Mutating a nanobody against a Uliginosibacterium thioredoxin family protein

The target is a thioredoxin family protein from Uliginosibacterium sp., possibly one domain of it: MSNLFVACLCAEWCGTCREYRPEFVRLGERFPQVAFVWVDIEDSPEVVDDLDVENFPSIVIQRGNDVLFYGPMLPQIGLLERLIQTYLALTDEEARAYVQGNSERLAWQGFADIRGRLPS

The starting nanobody, numbered sequentially rather than by an antibody scheme: QVQLQESGGGLVQAGGSLRLSCAASAAISSFAYSGWYRQAPGKERAAAAAANKNGRTNAADSVKGRFTISRDNAKNTVYLQMNSLKPEDTAVYYCAAGPSSSSKEDYWGQGTQVTVSS

Predicted complex (target, then binder):
């Protein structure tokens, strides 16, 4: 089991979200080593309360508690798939260096840590 | 369009402190993030510290506990407090900020030299 975690931040009232969710679920079935979580921002406001989720879908990708990606993504599942494949190829050390090398990614840490906010 | 201007760099002995300033021509409260990068001689530019829109801050592992980023919204200024400086902290330090819109490029300052003598 990899340490990779993928959350989709969406809302039930959004038509794009309703269309995207089945593709997200099917993608998760193809990567059983990766945790996939759908987060409805209206059902779980405490999880996303201090985030600036302006567009749907918005994606969070984490390795352990390190946030590798946070932001809106076009609702084309192949884009998410390519990112997952790229991040699965990283070692823990490489993922940490990737986060540390860029101020925007550094700014996401703790702030966009969805994994740490979900109930276990 | 947004101008960032660094100041406060200079020569300091190891163990000393400096505070860098980054004056912005627009309201810093509207930036998605603000941060400091540094580039040592012969090395690639790397992040040192960052603050998100909500005021949460982080520092790179190499400077954690020694460098602190802060903001003064009234003065439109971002600061980097650098304590316990080491010779390996010698670099050109750049202020950077990200706009709220994901379609716009980040803003960058021109850089300020920090030199730490042993």
């Amino acid at each position: 089991m990899s340490n990779l975690f993928v959350a989709c931040l969406c809302a039930e009232w959004c038509g794009t979200c309703r269309e995207y969710r089945p593709e997200f679920v099917r993608l998760g079935e193809r990567f059983p080593q990766v945790a996939f979580v759908w987060v409805d921002i209206e059902d779980s406001p405490e999880v996303v309360d201090d985030l600036d989720v302006e567009n749907f879908p918005s994606i969070v990708i984490q390795r352990g508690n390190d946030v590798l990606f946070y932001g809106p993504m076009l609702p084309q599942i192949g884009l998410l798939e390519r990112l997952i494949q790229t991040y699965l190829a990283l070692t823990d050390e490489e993922a940490r260096a990737y986060v540390q090398g860029n101020s925007e990614r550094l700014a996401w840490q703790g702030f966009a840590d969805i994994r740490g906010r979900l109930p276990s | 369009q947004v101008q960032l201007q660094e100041s406060g760099g200079g020569l300091v002995q190891a163990g000393g402190s400096l505070r860098l300033s980054c004056a912005a021509s627009a309201a810093i409260s509207s930036f998605a993030y603000s941060g400091w990068y540094r580039q040592a001689p012969g090395k690639e530019r790397a992040a040192a510290a960052a603050a998100n829109k909500n005021g949460r801050t982080n520092a790179a592992d190499s400077v954690k506990g020694r460098f602190t980023i802060s903001r003064d919204n009234a003065k439109n200024t971002v600061y980097l407090q650098m304590n316990s400086l080491k010779p390996e902290d010698t670099a050109v330090y750049y202020c950077a900020a990200g706009p709220s819109s994901s379609s716009k490029e980040d803003y960058w300052g021109q850089g300020t030299q920090v030199t730490v003598s042993s």

All the structures and binding effects here are computed predictions, not laboratory measurements.

The first mutant is Tyr33Lys/Lys53Val/Asn54Leu, in the nanobody's CDR1 and CDR2 loops. The starting design, our reference, has no reliable placement on the target, so the old residues have no known partners. This variant is one to drop, with weaker predicted binding. It finds no reliable placement either, leaving no contacts to explain why.

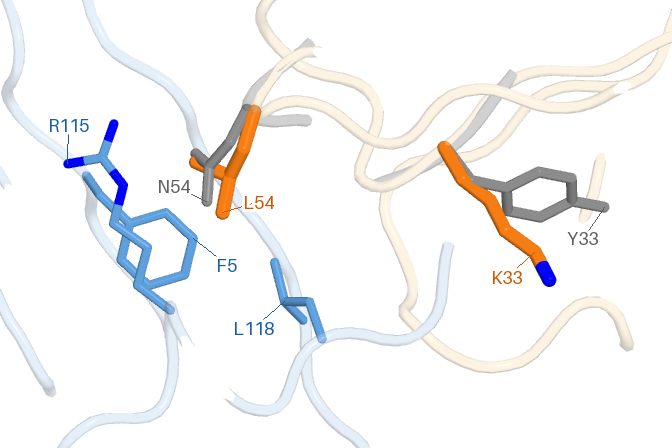
Asn54Leu and Tyr33Lys near target Phe5, Arg115 and Leu118, with the old binder overlaid on the new pose, old side chains in gray, new ones in orange and target residues in blue. In every panel, a dashed line is a polar contact in that particular model; only those that persist from model to model count as bonds in the text.

Gly98Gln adds a polar side chain in CDR3, where the glycine has no established contact. With it in place, the nanobody is predicted to bind more loosely. The pose stays uncertain.

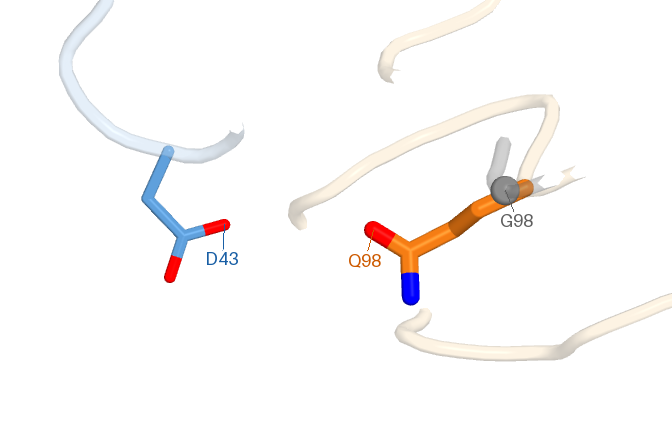
Gly98Gln near target Asp43, with the old binder overlaid on the new pose.

Ala50Arg/Ala51Met/Asn52Gln enlarges a run of CDR2 residues whose partners are unknown. In predicted binding, it is a step back from the reference. Added bulk could be the cost, but there is no dependable structure to check.

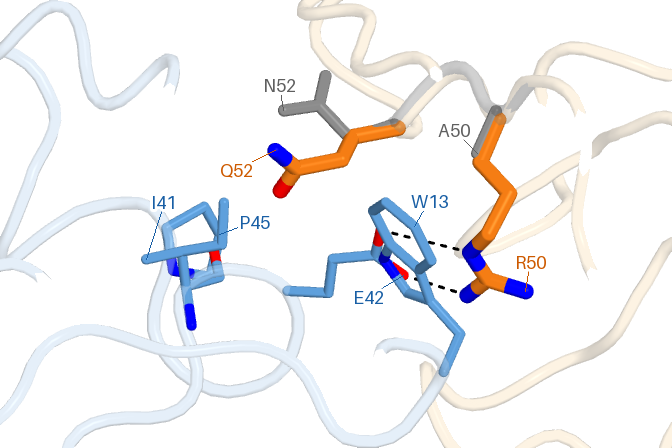
Ala50Arg and Asn52Gln near target Trp13, Ile41, Glu42 and Pro45, with the old binder superimposed on the new pose.

Tyr33Asp trades CDR1's aromatic ring, still without a known partner, for a short acid. The change is predicted to hurt binding. The aspartate has no trustworthy contacts to read.

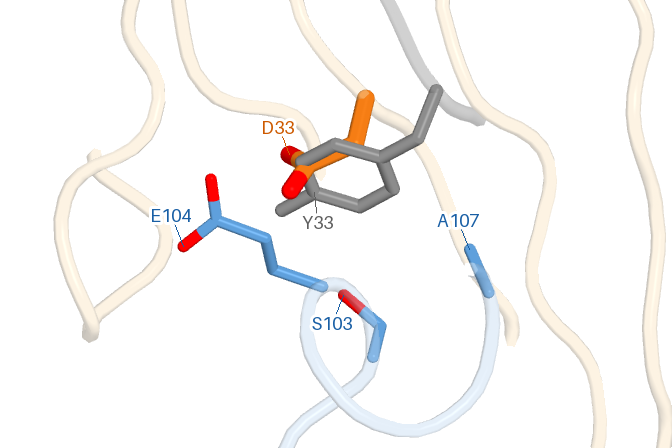
Tyr33Asp with target Ser103, Glu104 and Ala107.

Tyr33Arg/Ala51Trp puts a positive charge at that same unplaced position and a large ring in CDR2. This pair is expected to bind more loosely. The pose is unresolved, and either swap could be responsible.

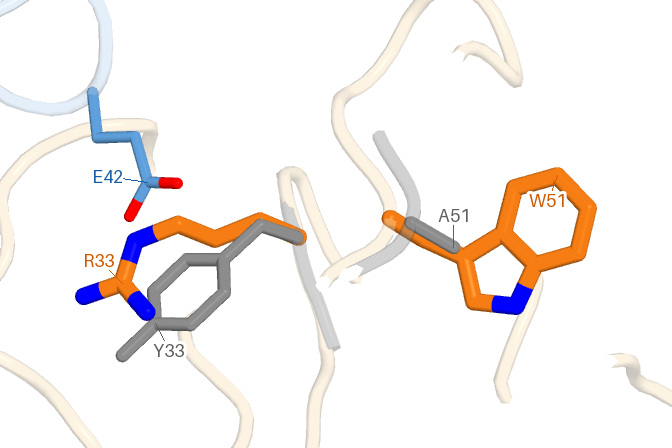
Tyr33Arg and Ala51Trp near target Glu42, with the old binder overlaid on the new pose.

Asn54Phe replaces a small CDR2 amide, with no defined contacts, by a hydrophobic ring. The variant is a drop, predicted to bind worse. The ring finds no definite home on the target.

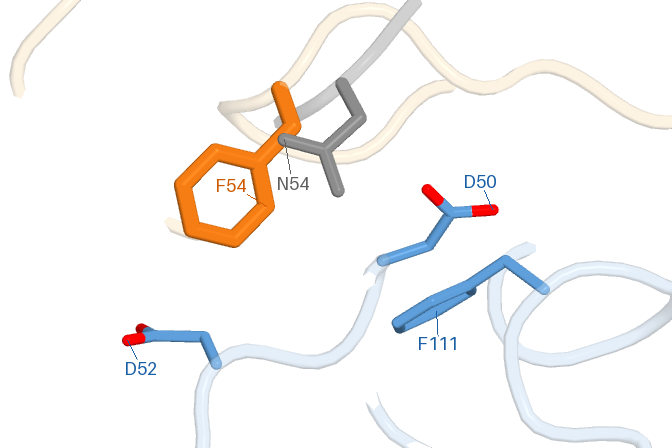
Asn54Phe with target Asp50, Asp52 and Phe111.

Asn52Ile makes another unplaced CDR2 asparagine hydrophobic at about the same size. Once it is swapped in, modelled binding loosens. The complex remains too uncertain to say why.

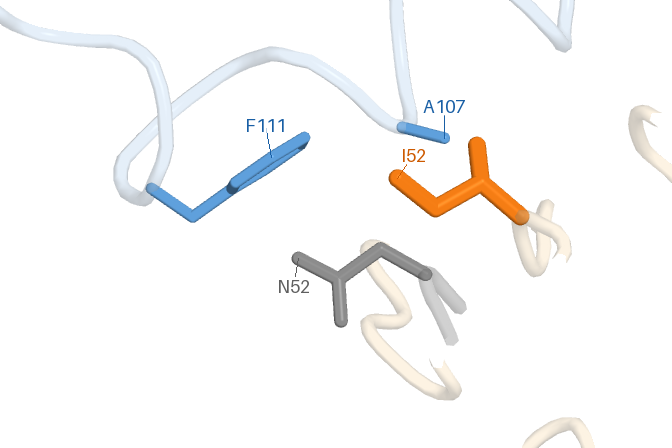
Asn52Ile with target Ala107 and Phe111.

Gly35Gln/Arg56Asn adds a side chain in CDR1 and removes a charge in CDR2, at positions with no assigned partners. For predicted binding, this is a step backward. No clear pose emerges to separate the two effects.

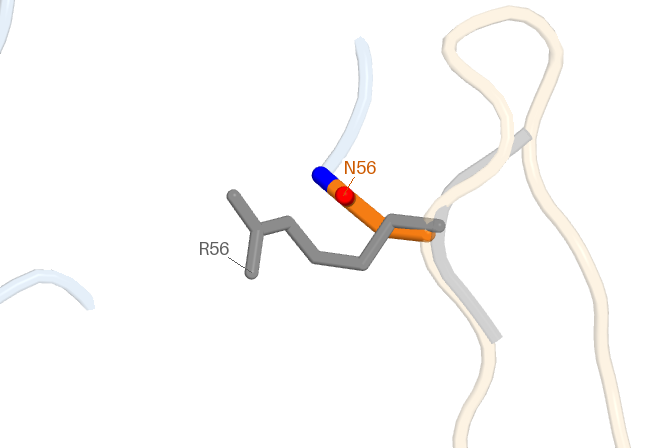
Arg56Asn, with the old binder superimposed on the new pose and no target residue near enough to draw.

Arg56Trp exchanges the same unplaced arginine for a broad aromatic ring. The swap hurts computed binding, again without a credible pose. Both mutants lacking Arg56 fare worse, a tentative sign that it is useful.

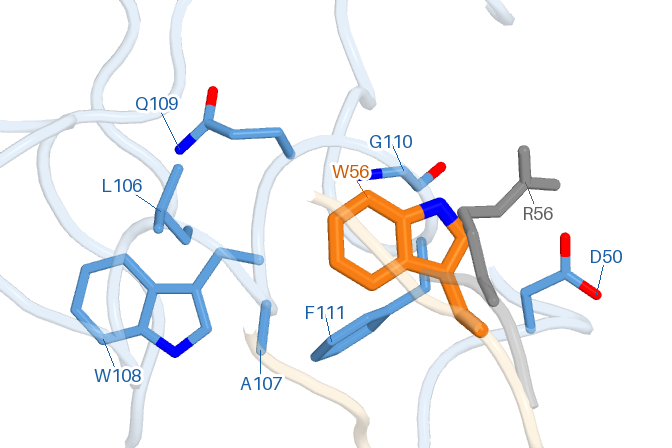
Arg56Trp with target Asp50 and the stretch from Leu106 to Phe111.

Tyr33Asn/Asn54Lys puts an amide in CDR1 and a positive charge in CDR2, where the old residues' contacts are still undefined. Here the prediction is looser binding, with no settled placement. Lysine, aspartate, arginine and asparagine at position 33 have now all appeared in losing mutants, though only aspartate was tested alone.

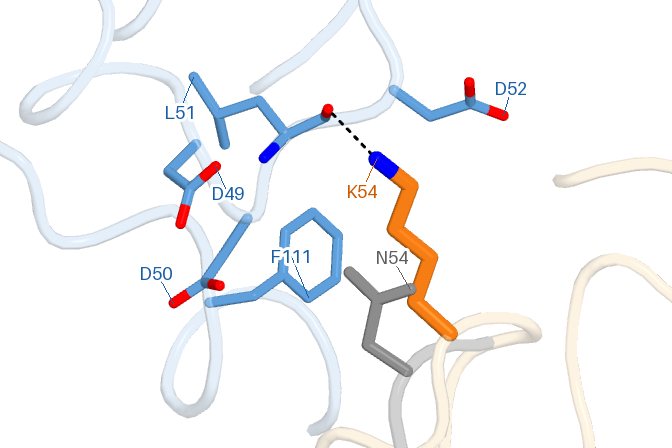
Asn54Lys with target Asp49, Asp50, Leu51, Asp52 and Phe111.

Asn58Ala trims a CDR2 amide with no known partner to a methyl group. This variant is a keeper, predicted to bind better, and becomes the reference. The nanobody now has a credible pose, with Ala58 resting against Leu106 and Gln109 in a target helix. A small nonpolar side chain probably lets that helix sit close, without the cost of burying a polar amide against leucine.

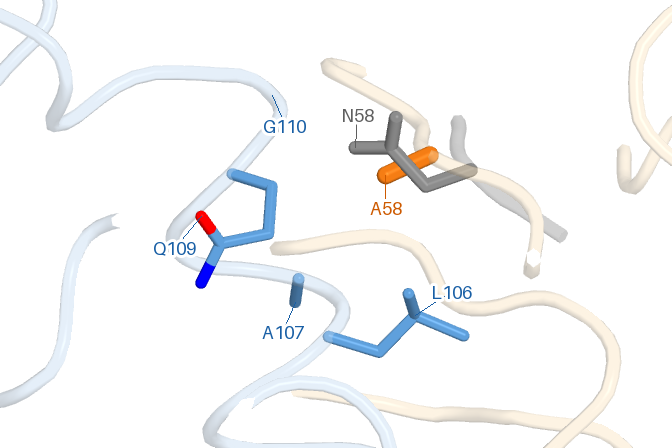
Asn58Ala with target Leu106, Ala107, Gln109 and Gly110.

Ser101Pro alters a CDR3 serine that only grazes target Glu104. With proline there, the nanobody is predicted to bind far more loosely, and the serine stays. The well-defined pose disappears. So faint a contact hardly explains the loss; more likely, proline restricts the backbone in a way this version of the loop cannot accommodate.

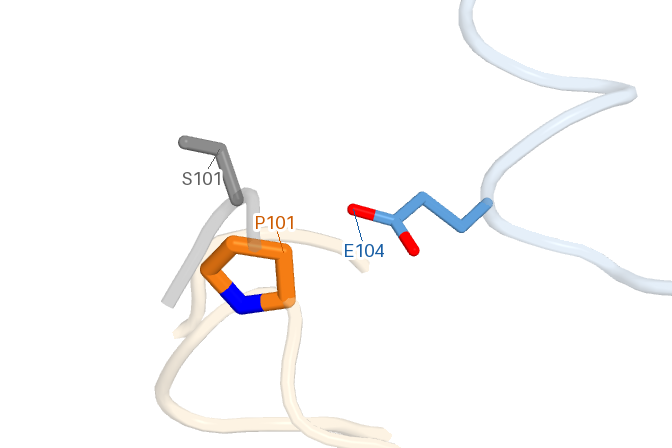
Ser101Pro with target Glu104.

Asn54Arg lengthens a CDR2 residue that brushes Asp50 in an acidic loop of the target. In predicted binding, it falls behind the reference. The arginine hydrogen-bonds to the backbone of target Asp49 and lies against Asp50, but forms no salt bridge. Those contacts look reasonable and do not explain the decline.

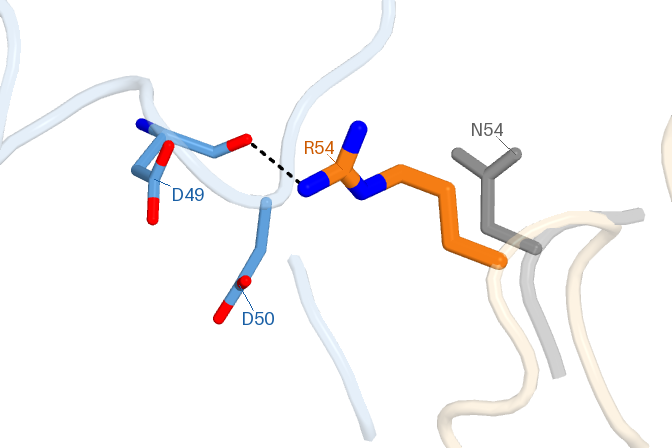
Asn54Arg with target Asp49 and Asp50.

Gly35Gln/Lys53Arg/Glu105Val touches all three CDRs. In the reference, Gly35 just reaches target Ser103, Lys53 rests on target Asp52 and forms salt bridges with it and Glu54, and Glu105 has no lasting contact. The combination is roughly neutral for predicted binding, so the reference stands.

The nanobody adopts a different pose. Gln35 sits against target Ala107 and hydrogen-bonds to its backbone, while Val105 has no steady partner. Arg53 pairs with target Asp49 and Asp50 and packs against the latter, but also nears the like charge of target Arg117. The gains and losses may simply cancel.

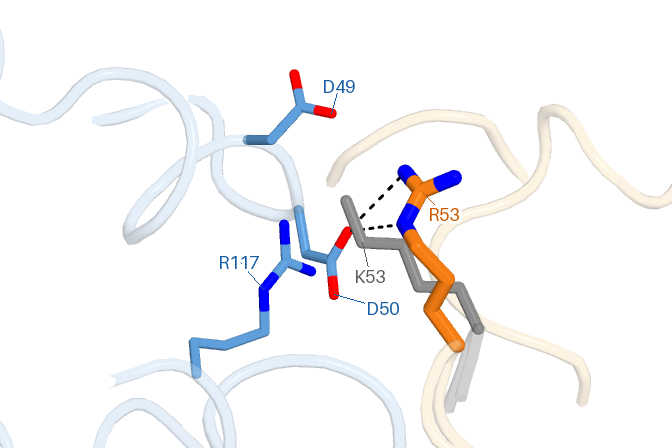
Lys53Arg near target Asp49, Asp50 and Arg117, with the old binder overlaid on the new pose.

Gly98Gln returns, now on the Ala58 reference, where the glycine makes no consistent contact. The forecast is looser binding, so the swap is left out. Gln98 only skims target Glu104. Elsewhere, the nanobody's Arg56 settles against target Gly110 and its Lys104 pairs with target Glu104, while Lys53 loses its salt bridge to target Glu54. The glutamine may cost the loop flexibility without earning a firm contact of its own.

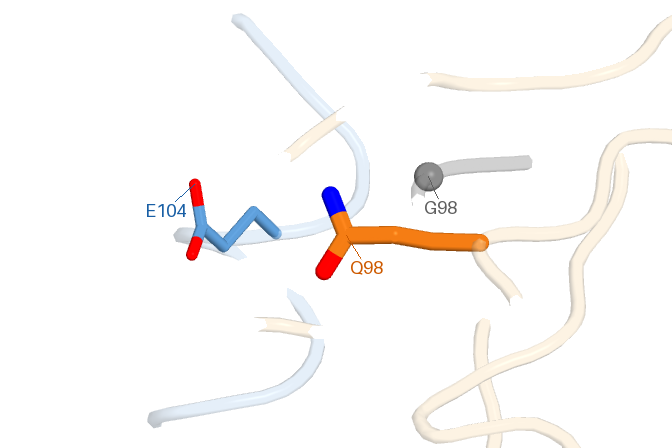
Gly98Gln with target Glu104.

Asn54Arg/Thr57Ser/Pro99Leu combines two CDR2 swaps with one in CDR3. Beforehand, Asn54 lightly touches target Asp50, Thr57 lightly touches target Gly110, and Pro99 has no steady partner. The variant is a keeper, with better predicted binding, and all three swaps enter the reference.

Arg54 again hydrogen-bonds to the backbone of target Asp49, and this time forms a salt bridge with target Asp52, although Lys53 gives up its bridge to target Glu54. Ser57 still just grazes Gly110, and Leu99 makes no lasting contact. Since Asn54Arg alone lost ground, its companions may shift the loops so that its charge is put to use, but no single swap can take the credit.

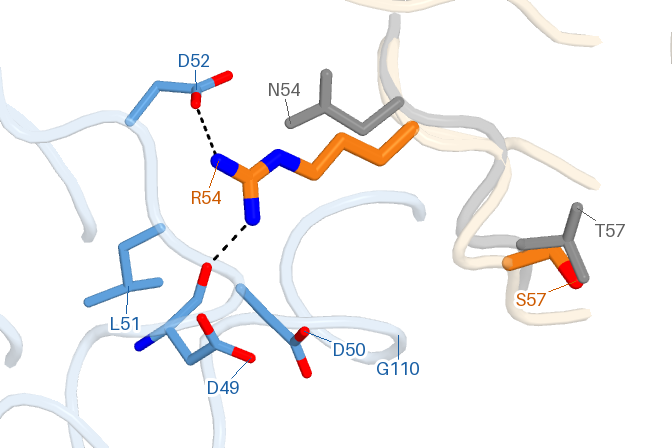
Asn54Arg and Thr57Ser with target Asp49, Asp50, Leu51, Asp52 and Gly110.

Gly98Gln/Ser101Pro pairs two CDR3 swaps on this new reference, where Gly98 has no stable contact and Ser101 skims target Glu104. Once both are adopted, the nanobody is predicted to bind far more tightly, and this mutant becomes the reference.

Gln98 now packs against target Glu104 and hydrogen-bonds to it, while Pro101 only brushes it. Over in CDR1, Tyr33 leaves target Ser103 to lie against Ala107 and Trp108, hydrogen-bonding to the tryptophan. Each swap was unfavorable alone on earlier references. Perhaps, with the proline at 99 gone, one at 101 shapes the loop so that the glutamine meets its partner. The pair was never tried without the preceding three swaps, so that remains an inference.

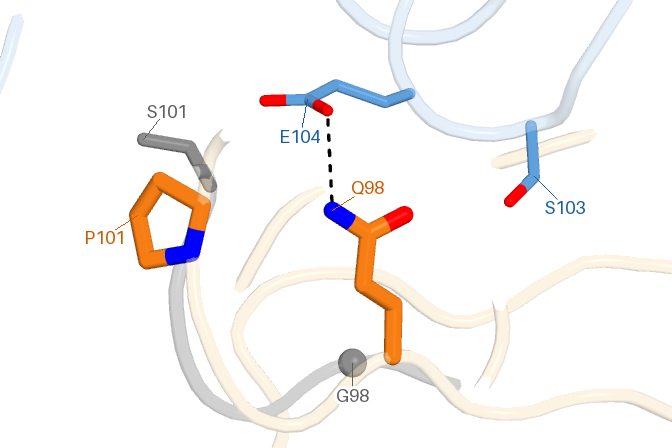
Gly98Gln and Ser101Pro with target Ser103 and Glu104.

The best design overall carries Asn54Arg/Thr57Ser/Asn58Ala/Gly98Gln/Pro99Leu/Ser101Pro. It has a confidently modelled interface and is predicted to bind far better than the start.

Its sequence is: QVQLQESGGGLVQAGGSLRLSCAASAAISSFAYSGWYRQAPGKERAAAAAANKRGRSAAADSVKGRFTISRDNAKNTVYLQMNSLKPEDTAVYYCAAQLSPSSKEDYWGQGTQVTVSS

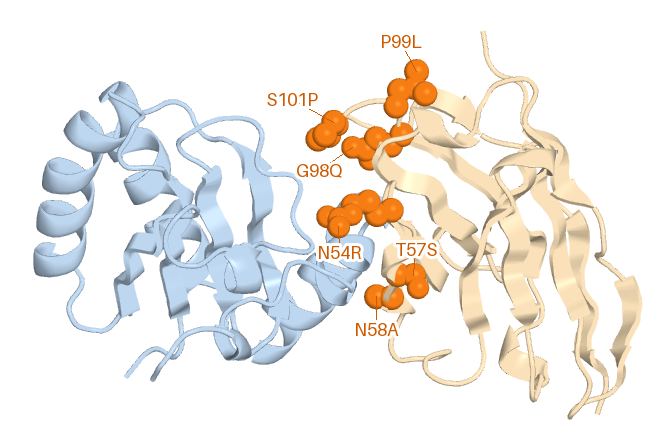
The whole final complex, with the target in pale blue, the binder in pale orange and side chains that differ from the start as orange spheres.

The predictions favor a binder that covers the target's surface from Asn102 to Phe111, much of it helical, with a mix of small and aromatic side chains. On the nanobody, that means alanine at 58 against Leu106 and Gln109, the only improvement traced to a single swap, and alanine at 50 against Ser103, Leu106 and Ala107. Tyrosine at 33 spans Glu104, Ala107, Trp108 and Phe111, and the nanobody's Asn52 also rests on Phe111.

Around that patch, the models favor hydrogen-bonding groups. The nanobody's Gln98 and the backbone of its Ser102 engage target Glu104, while its Glu105 and framework Tyr37 bond to target Ser103. At the edges they favor complementary charge: Arg54 and Arg56 pair with target Asp52 and Asp50, and framework Asp61 pairs with target Arg96 and hydrogen-bonds to Gln100. The nanobody's Lys64 also lies near Arg96, a possible repulsion that remains untested.

The predictions argue against replacing Tyr33 or Arg56, enlarging positions 50 to 52 together, or putting hydrophobic residues at 52 or 54, though those mutants all lacked a reliable pose. They also discourage adding Arg54, Gln98 or Pro101 in isolation. Each is favored only in combination, with Ala58, Ser57 and Leu99 also present.